# Fitting a minibinder to NtrC

A phenylalanine wedged between two prolines marks a loop on NtrC, a DNA-binding transcriptional regulator from Pseudomonadota. That loop and the helices beside it are the target site for this series of 64-residue minibinders. All structures and binding effects here are computed, and none is measured.

Target sequence: MGIVCVIDDDASVRKSLASLLKSAGYTALPFASGEEFLASGPPDDAICVLIDLKMKGMSGLDVQRQLVQRNATVPVILMSSHGDDESVRRAFAHGAVAFLRKPFPSDDMIDLIDQIAAGGRPA

Starting binder: SPFEFKNTIVFSFTEEELERLGAIARLRARAAELRAQGFEADRYYFYDEKAERFILVLAFRPRQ

Computed backbone of the complex, before any changes:
Amino acid sequence: MGIVCVIDDDASVRKSLASLLKSAGYTALPFASGEEFLASGPPDDAICVLIDLKMKGMSGLDVQRQLVQRNATVPVILMSSHGDDESVRRAFAHGAVAFLRKPFPSDDMIDLIDQIAAGGRPA
Amino acid sequence: SPFEFKNTIVFSFTEEELERLGAIARLRARAAELRAQGFEADRYYFYDEKAERFILVLAFRPRQ
């Protein structure tokens, strides 16, 4: 049973993802902003962090950059309704392990997190 | 649209109903049944904050 951080400024998205993660046996820690998340920092044993790309205030790329500056090793999954090639490329260049285009099938997210929890990289 | 060219069934639950009825697990089982019958089947989860209800979508079509 592991911890998954969810950063999205959309309350409905946070609610649905938290419920889905709980049903899969994970503990969801929701955050409404990149600033809120970074003030807390990821728990040392967080399985991964799901971050929305476009948020008010800090973007998901800004949050990812801050995690790199802090030498955080937690796997990062970016989510977005939009995924222009430049934003996706920058996310992977900063070490994101995956990118999910919203809306995504529930099993795509769960399977990805299960693979990360087992110590694997997504295929 | 991720639902283009697919049949959809839409379910709506309060948080209490979702947990009490095991709705996520039941929808997973229904998707598995459809896959066993030769369909492509995907599940989507949303939350309608105004209505305070979860929206569960089962999208499916015959496997190509």

The target's loop runs through P103, F104 and P105 into a helix beginning at S106, while another helix presents A11 through A24. Each round makes changes to the best binder so far, the incumbent, and is compared with it.

## The binder's second strand and the target's loop

Problem 1: The starting binder has no reliable placement on the target, so its contacts are uncertain. What does E15D+R43S do, shortening an acid in its first helix and an arginine in its second strand?

Solution: The variant ranks lower, and the start remains the incumbent. Its placement is also uncertain, leaving no contacts to explain the difference.

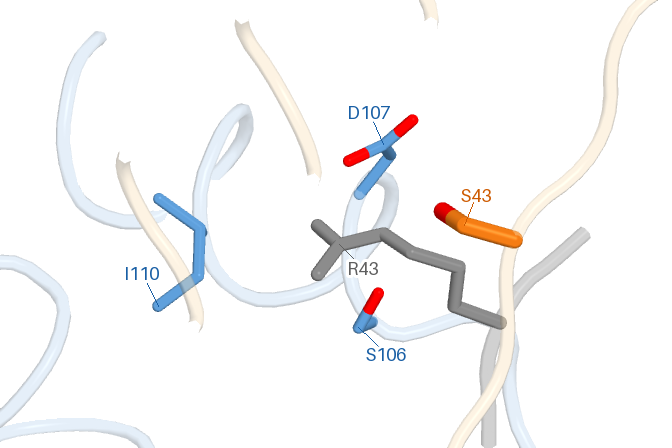
R43S beside target S106, D107 and I110, with the old side chain gray, the new one orange and target residues blue. Here and below, any dashes link polar atoms that lie close in one sampled model; a bond that most other predictions lack is treated as absent in the text.

Problem 2: What about R43L alone, trading the same arginine for a hydrophobic side chain?

Solution: It ranks higher and becomes the incumbent. The binder now has a credible pose, with L43 hydrogen bonding to target S106, backbone to backbone. Leucine may help the strand settle there, although backbone bonds alone cannot explain a side-chain preference.

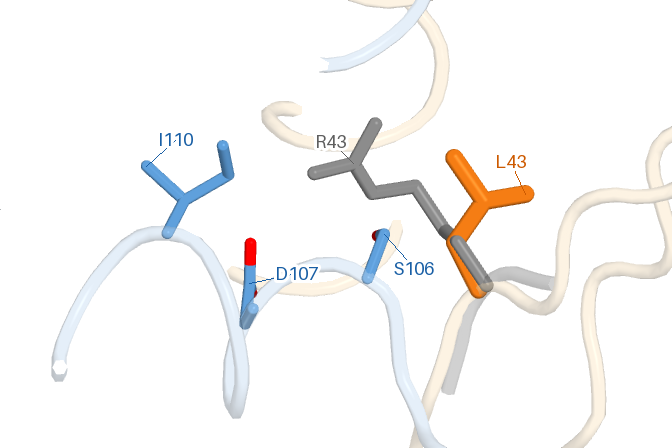
R43L with target S106, D107 and I110.

Problem 3: Binder E15 forms a salt bridge with target K15, and L43 bonds to target S106. How does E15Q+L43F fare?

Solution: It scores far below the incumbent and no longer docks convincingly. Losing the charge pair, adding a bulky ring, or both could be responsible.

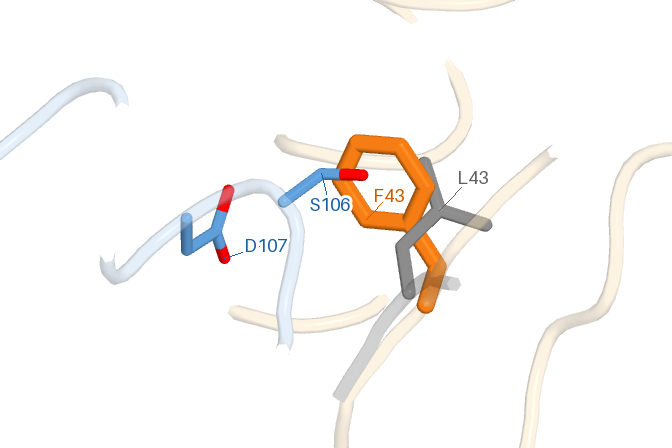
L43F near target S106 and D107.

Problem 4: Binder Y44 lies against target P103, F104 and P105. What happens when Y44V makes it smaller?

Solution: The modelled interaction gets much weaker, so Y44 stays. No dependable pose remains, suggesting that the broad ring anchors the binder across a loop that valine is too short to cover.

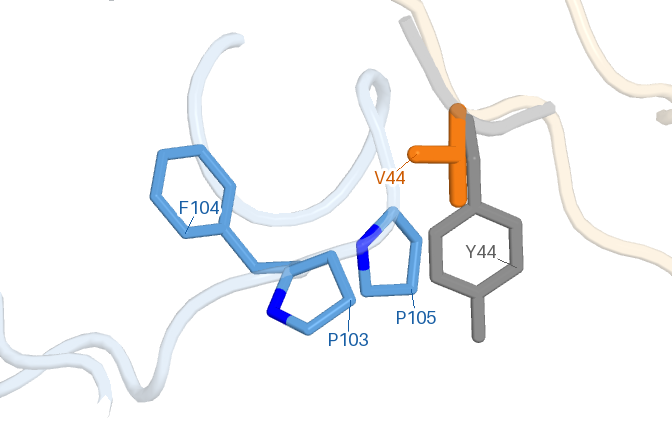
Y44V, overlaid on the earlier design's pose, with target P103, F104 and P105.

## Along the target's serine-rich helix

Problem 5: Binder Y45 contacts target S16, S19 and L20, and hydrogen bonds to S19. What does the same swap, Y45V, do here?

Solution: This variant is expected to be a much stronger binder, and it takes over as incumbent. V45 touches only target S16, while binder I24 gains contact with target S19. The smaller, strand-favoring residue probably lets the binder seat more comfortably against the helix. Neighboring side chains on a strand point opposite ways, so adjacent tyrosines can face very different demands.

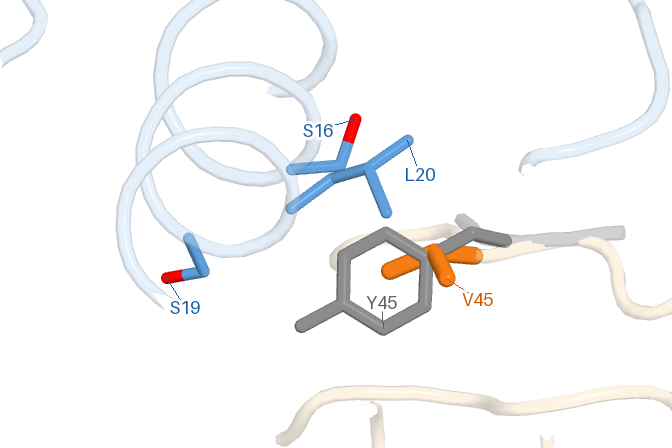
Y45V facing target S16, S19 and L20.

Problem 6: Binder L18 grazes target S19, and V45 rests on target S16. Where does the more polar L18K+V45S rank?

Solution: Far lower, and neither change is kept. K18 finds no steady partner, and S45 only brushes target S16. Binder P2 also leaves target P103, and binder E19 loses its salt bridge to target K22. Hydrophobic character may matter at either changed position, or at both.

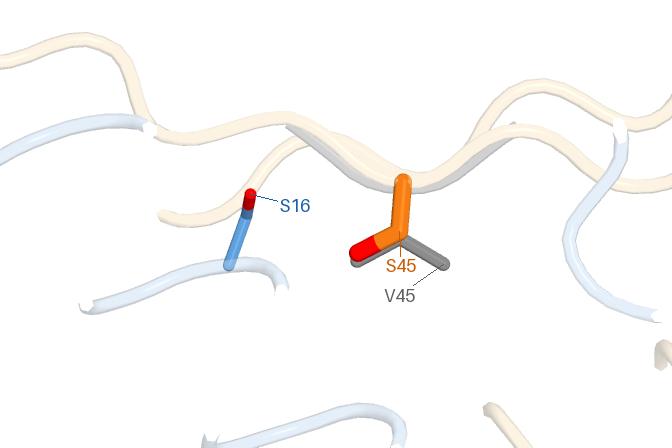
V45S opposite target S16.

Problem 7: Binder L43 bonds through its backbone to target S106, while F46 leans on target P103. What follows from L43M+F46I?

Solution: The pair is expected to hurt, so the incumbent stands. M43 preserves the backbone bonding, but I46 merely skims target S16, and neither it nor binder P2 holds target P103. Reduced loop coverage could contribute, though methionine's effect cannot be separated out.

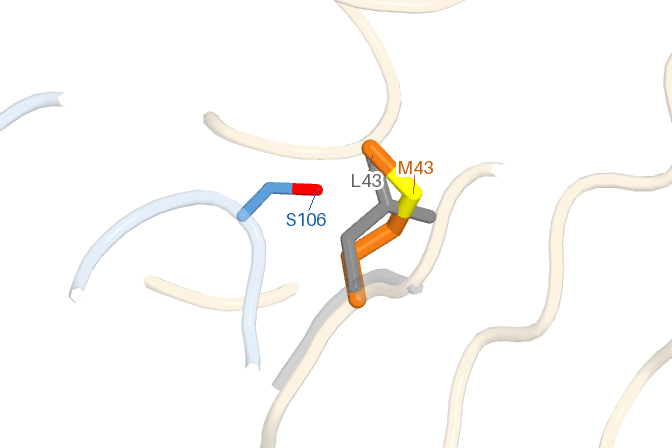
L43M next to target S106.

Problem 8: Binder Y47 covers target S12, K15 and S16, with a backbone hydrogen bond to S12. Binder F54 meets target K15 and S19. How do the smaller rings of Y47H+F54H compare?

Solution: They rank about level with the incumbent, which stays. Both histidines retain those contacts, and H54 adds a hydrogen bond to target S19. More polar rings apparently serve this polar surface about as well.

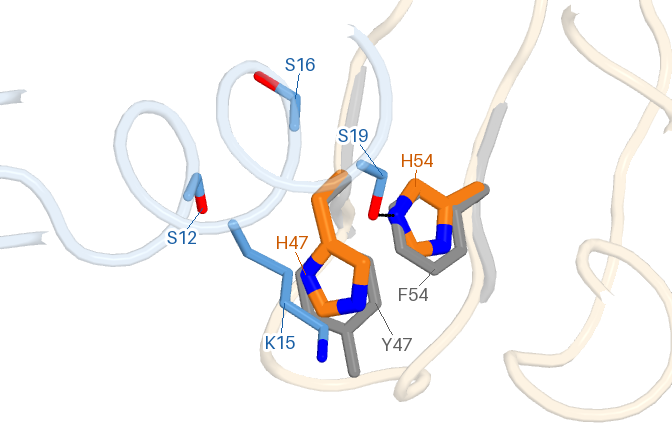
Y47H+F54H along target S12, K15, S16 and S19.

## The strand positions beside the target's prolines

Problem 9: Binder F46 sits against target P103. What if F46S removes its ring?

Solution: The ranking hardly moves, and F46 is retained. S46 lightly touches target S16, while binder V45 and Y47 stop packing against that serine. The ring's contact with the proline appears dispensable.

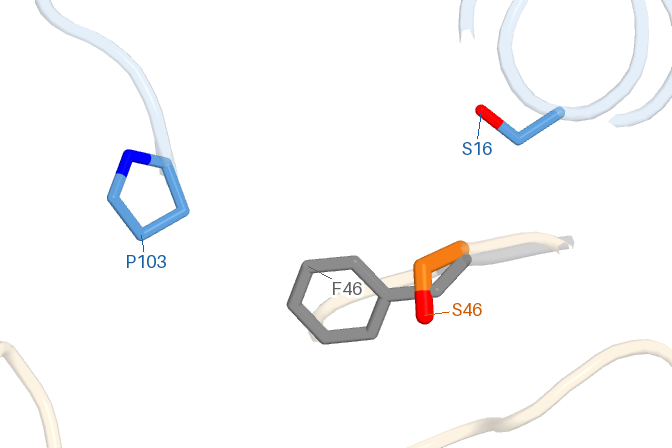
F46S with target S16 and P103.

Problem 10: Binder D42 touches target P105, and L43 pairs with the backbone of target S106. What does D42E+L43V do?

Solution: The modelled interaction is essentially unchanged, and the pair is not adopted. Both positions keep their contacts, although binder P2 loses target P103. Valine, branched and hydrophobic like leucine, plausibly supports the same strand geometry.

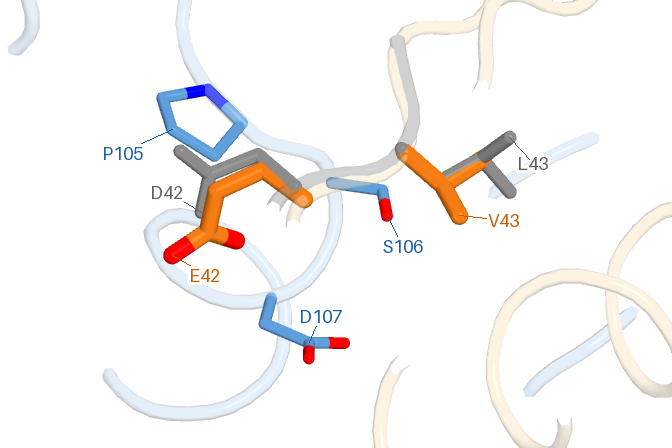
D42E+L43V beside target P105, S106 and D107.

Problem 11: With binder F46 still on target P103, how does F46L fare, exchanging an aromatic side chain for an aliphatic one?

Solution: It scores about even, leaving the incumbent in place. L46 makes only glancing contact with target S16 and P103, and binder V45 loses its packing on target S16. Since serine and leucine are both tolerated, position 46 seems undemanding.

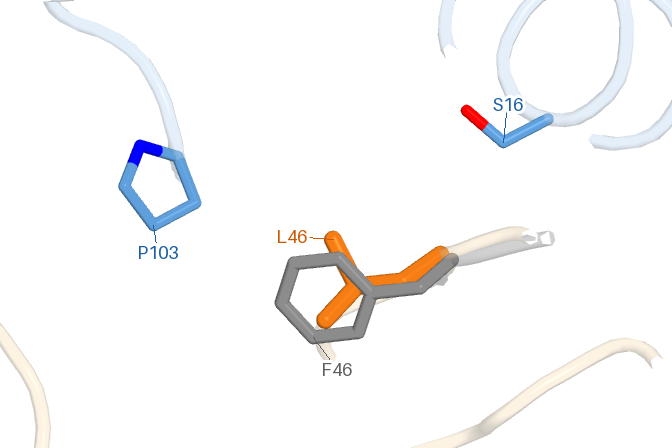
F46L near target S16 and P103.

## Around the rim

Problem 12: A25, in the binder's second helix, just reaches target S23. What is the effect of A25P?

Solution: There is no appreciable shift in rank, and alanine stays. P25 sits more fully against target S23, while binder V45 slips off target S16. Proline often disrupts helices, but any such cost seems small or offset here.

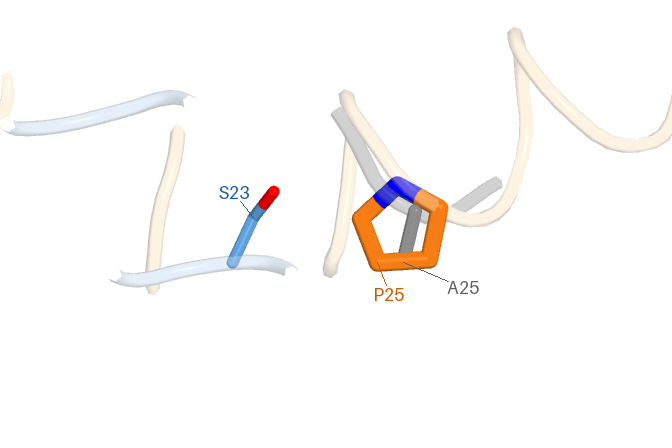
A25P beside target S23.

Problem 13: In the binder's loops, F5 has no lasting target contact and E49 touches target S12. How does F5G+E49L compare?

Solution: It scores above the incumbent and replaces it. G5 still has no steady partner, whereas L49 covers target A11 as well as S12. Added hydrophobic packing is a plausible reason, but glycine could also help by relaxing its loop, so the credit belongs to the pair.

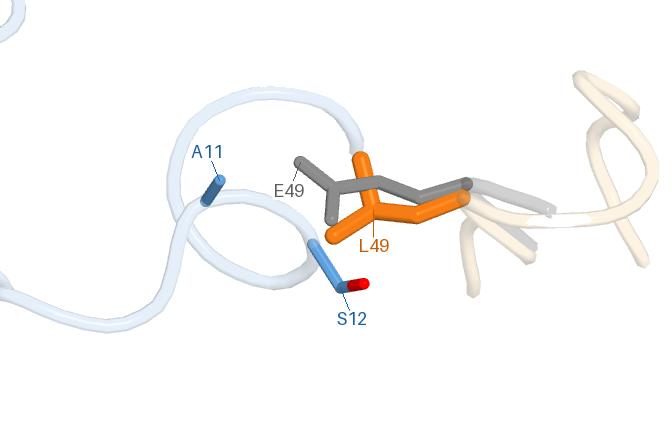
E49L with target A11 and S12.

Problem 14: E40, on the binder's second strand, makes no consistent contact with the target. Does shortening it with E40D matter?

Solution: Predicted binding stays about the same, and the change is not carried forward. D40 also lacks a stable partner, so an acid of either length probably contributes little to the interface.

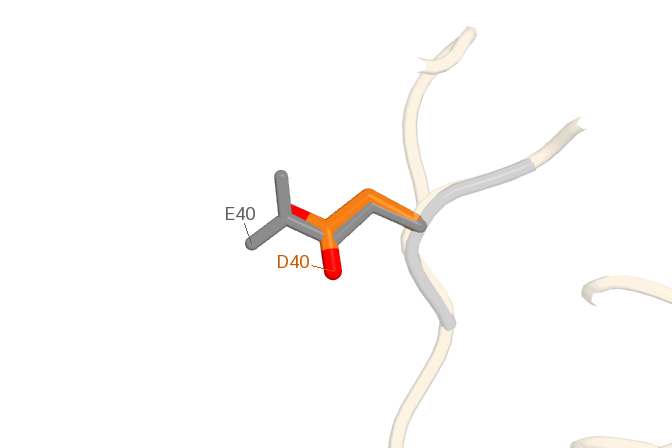
E40D, with no target residue close enough to draw.

## Across the target's helices and loop

Problem 15: Binder Y44 spans target P103 through P105, and F54 lies on target K15 and S19. What happens with the flexible side chains of Y44M+F54Q?

Solution: The variant is expected to be a weaker binder and is set aside. M44 reaches only target P105, and Q54 trades packing for a hydrogen bond to target S19. Binder V45 gains target L20, but binder E15 loses its salt bridge with target K15. The missing ring surfaces likely matter, though their shares are unknown.

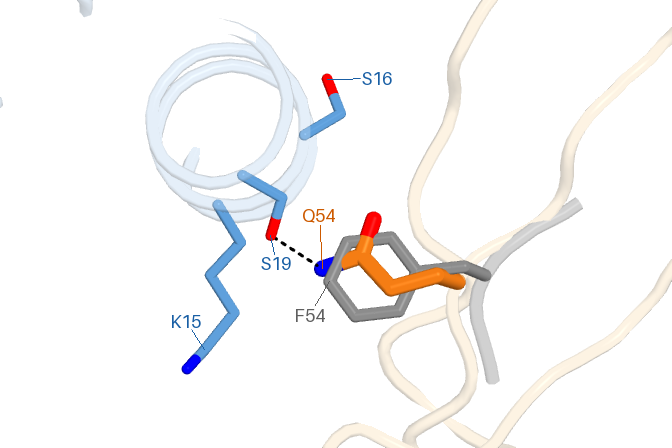
F54Q with target K15, S16 and S19.

Problem 16: Binder I24 nestles against target S19, L20 and S23, and L43 bonds to target S106. Where does I24V+L43R land?

Solution: It ranks lower, so the incumbent holds. R43 keeps the backbone bonding, contacts target S106 and D107, and forms a salt bridge with D107. Binder V45 adds a backbone hydrogen bond to target S106. However, V24 retains only target S23, and binder R28 leaves target I110. The lost packing may outweigh the new polar contacts, or arginine may simply suit this position less well, as round 2 suggests.

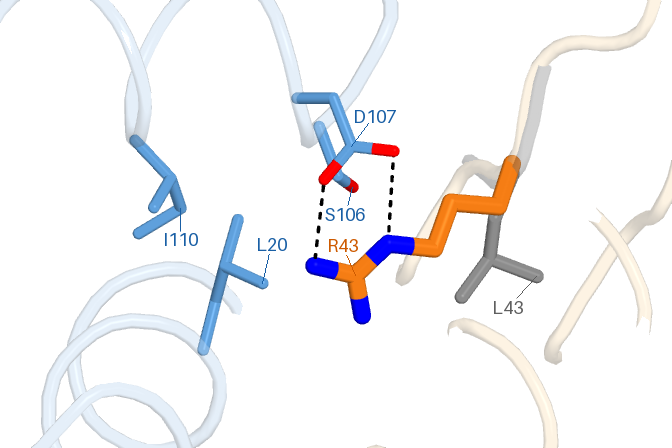
L43R with target L20, S106, D107 and I110.

## The whole interface

The best design is the incumbent from round 13. It carries F5G+R43L+Y45V+E49L, ranks far higher than the start and has a confidently predicted interface.

Final binder: SPFEGKNTIVFSFTEEELERLGAIARLRARAAELRAQGFEADLYVFYDLKAERFILVLAFRPRQ

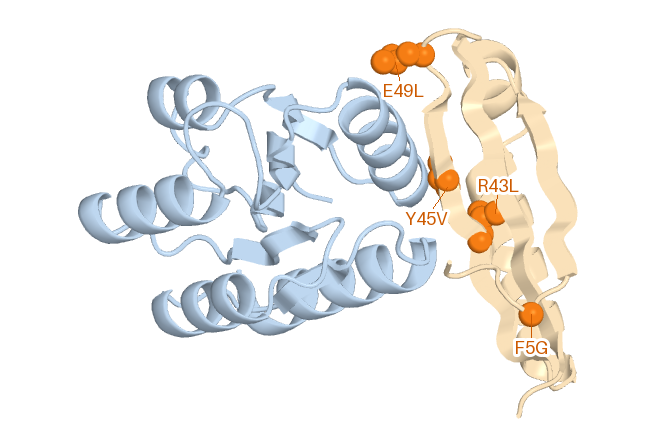
The final complex, with the target pale blue, the binder pale orange and side chains that differ from the start as orange spheres.

The predictions favor a binder whose second strand carries the interface. Position 43 pairs with the backbone of target S106 and suits leucine, with valine tolerated alongside D42E. Position 44 wants a broad ring such as tyrosine across target P103 through P105. Position 45 wants a compact hydrophobic residue such as valine facing target S16.

Along the target's serine-rich helix, the favored design places rings at binder positions 47 and 54, where histidines also serve, and aliphatic side chains at 24 and 49. Salt bridges complete the modelled interface: binder E15 with target K15, binder E19 with target K22, and binder R28 and R35 with target D107. None of these charge pairs is tested alone. Binder positions 25, 40 and 46 allow some latitude.

The predictions argue most clearly against valine at 44, tyrosine at 45 and arginine at 43. Paired changes also caution against making 18 and 45 polar together, or neutralizing 15 while putting a ring at 43. Overall, they favor side chains sized to fit this surface, and an added hydrogen bond or salt bridge is no assurance of a stronger predicted binder.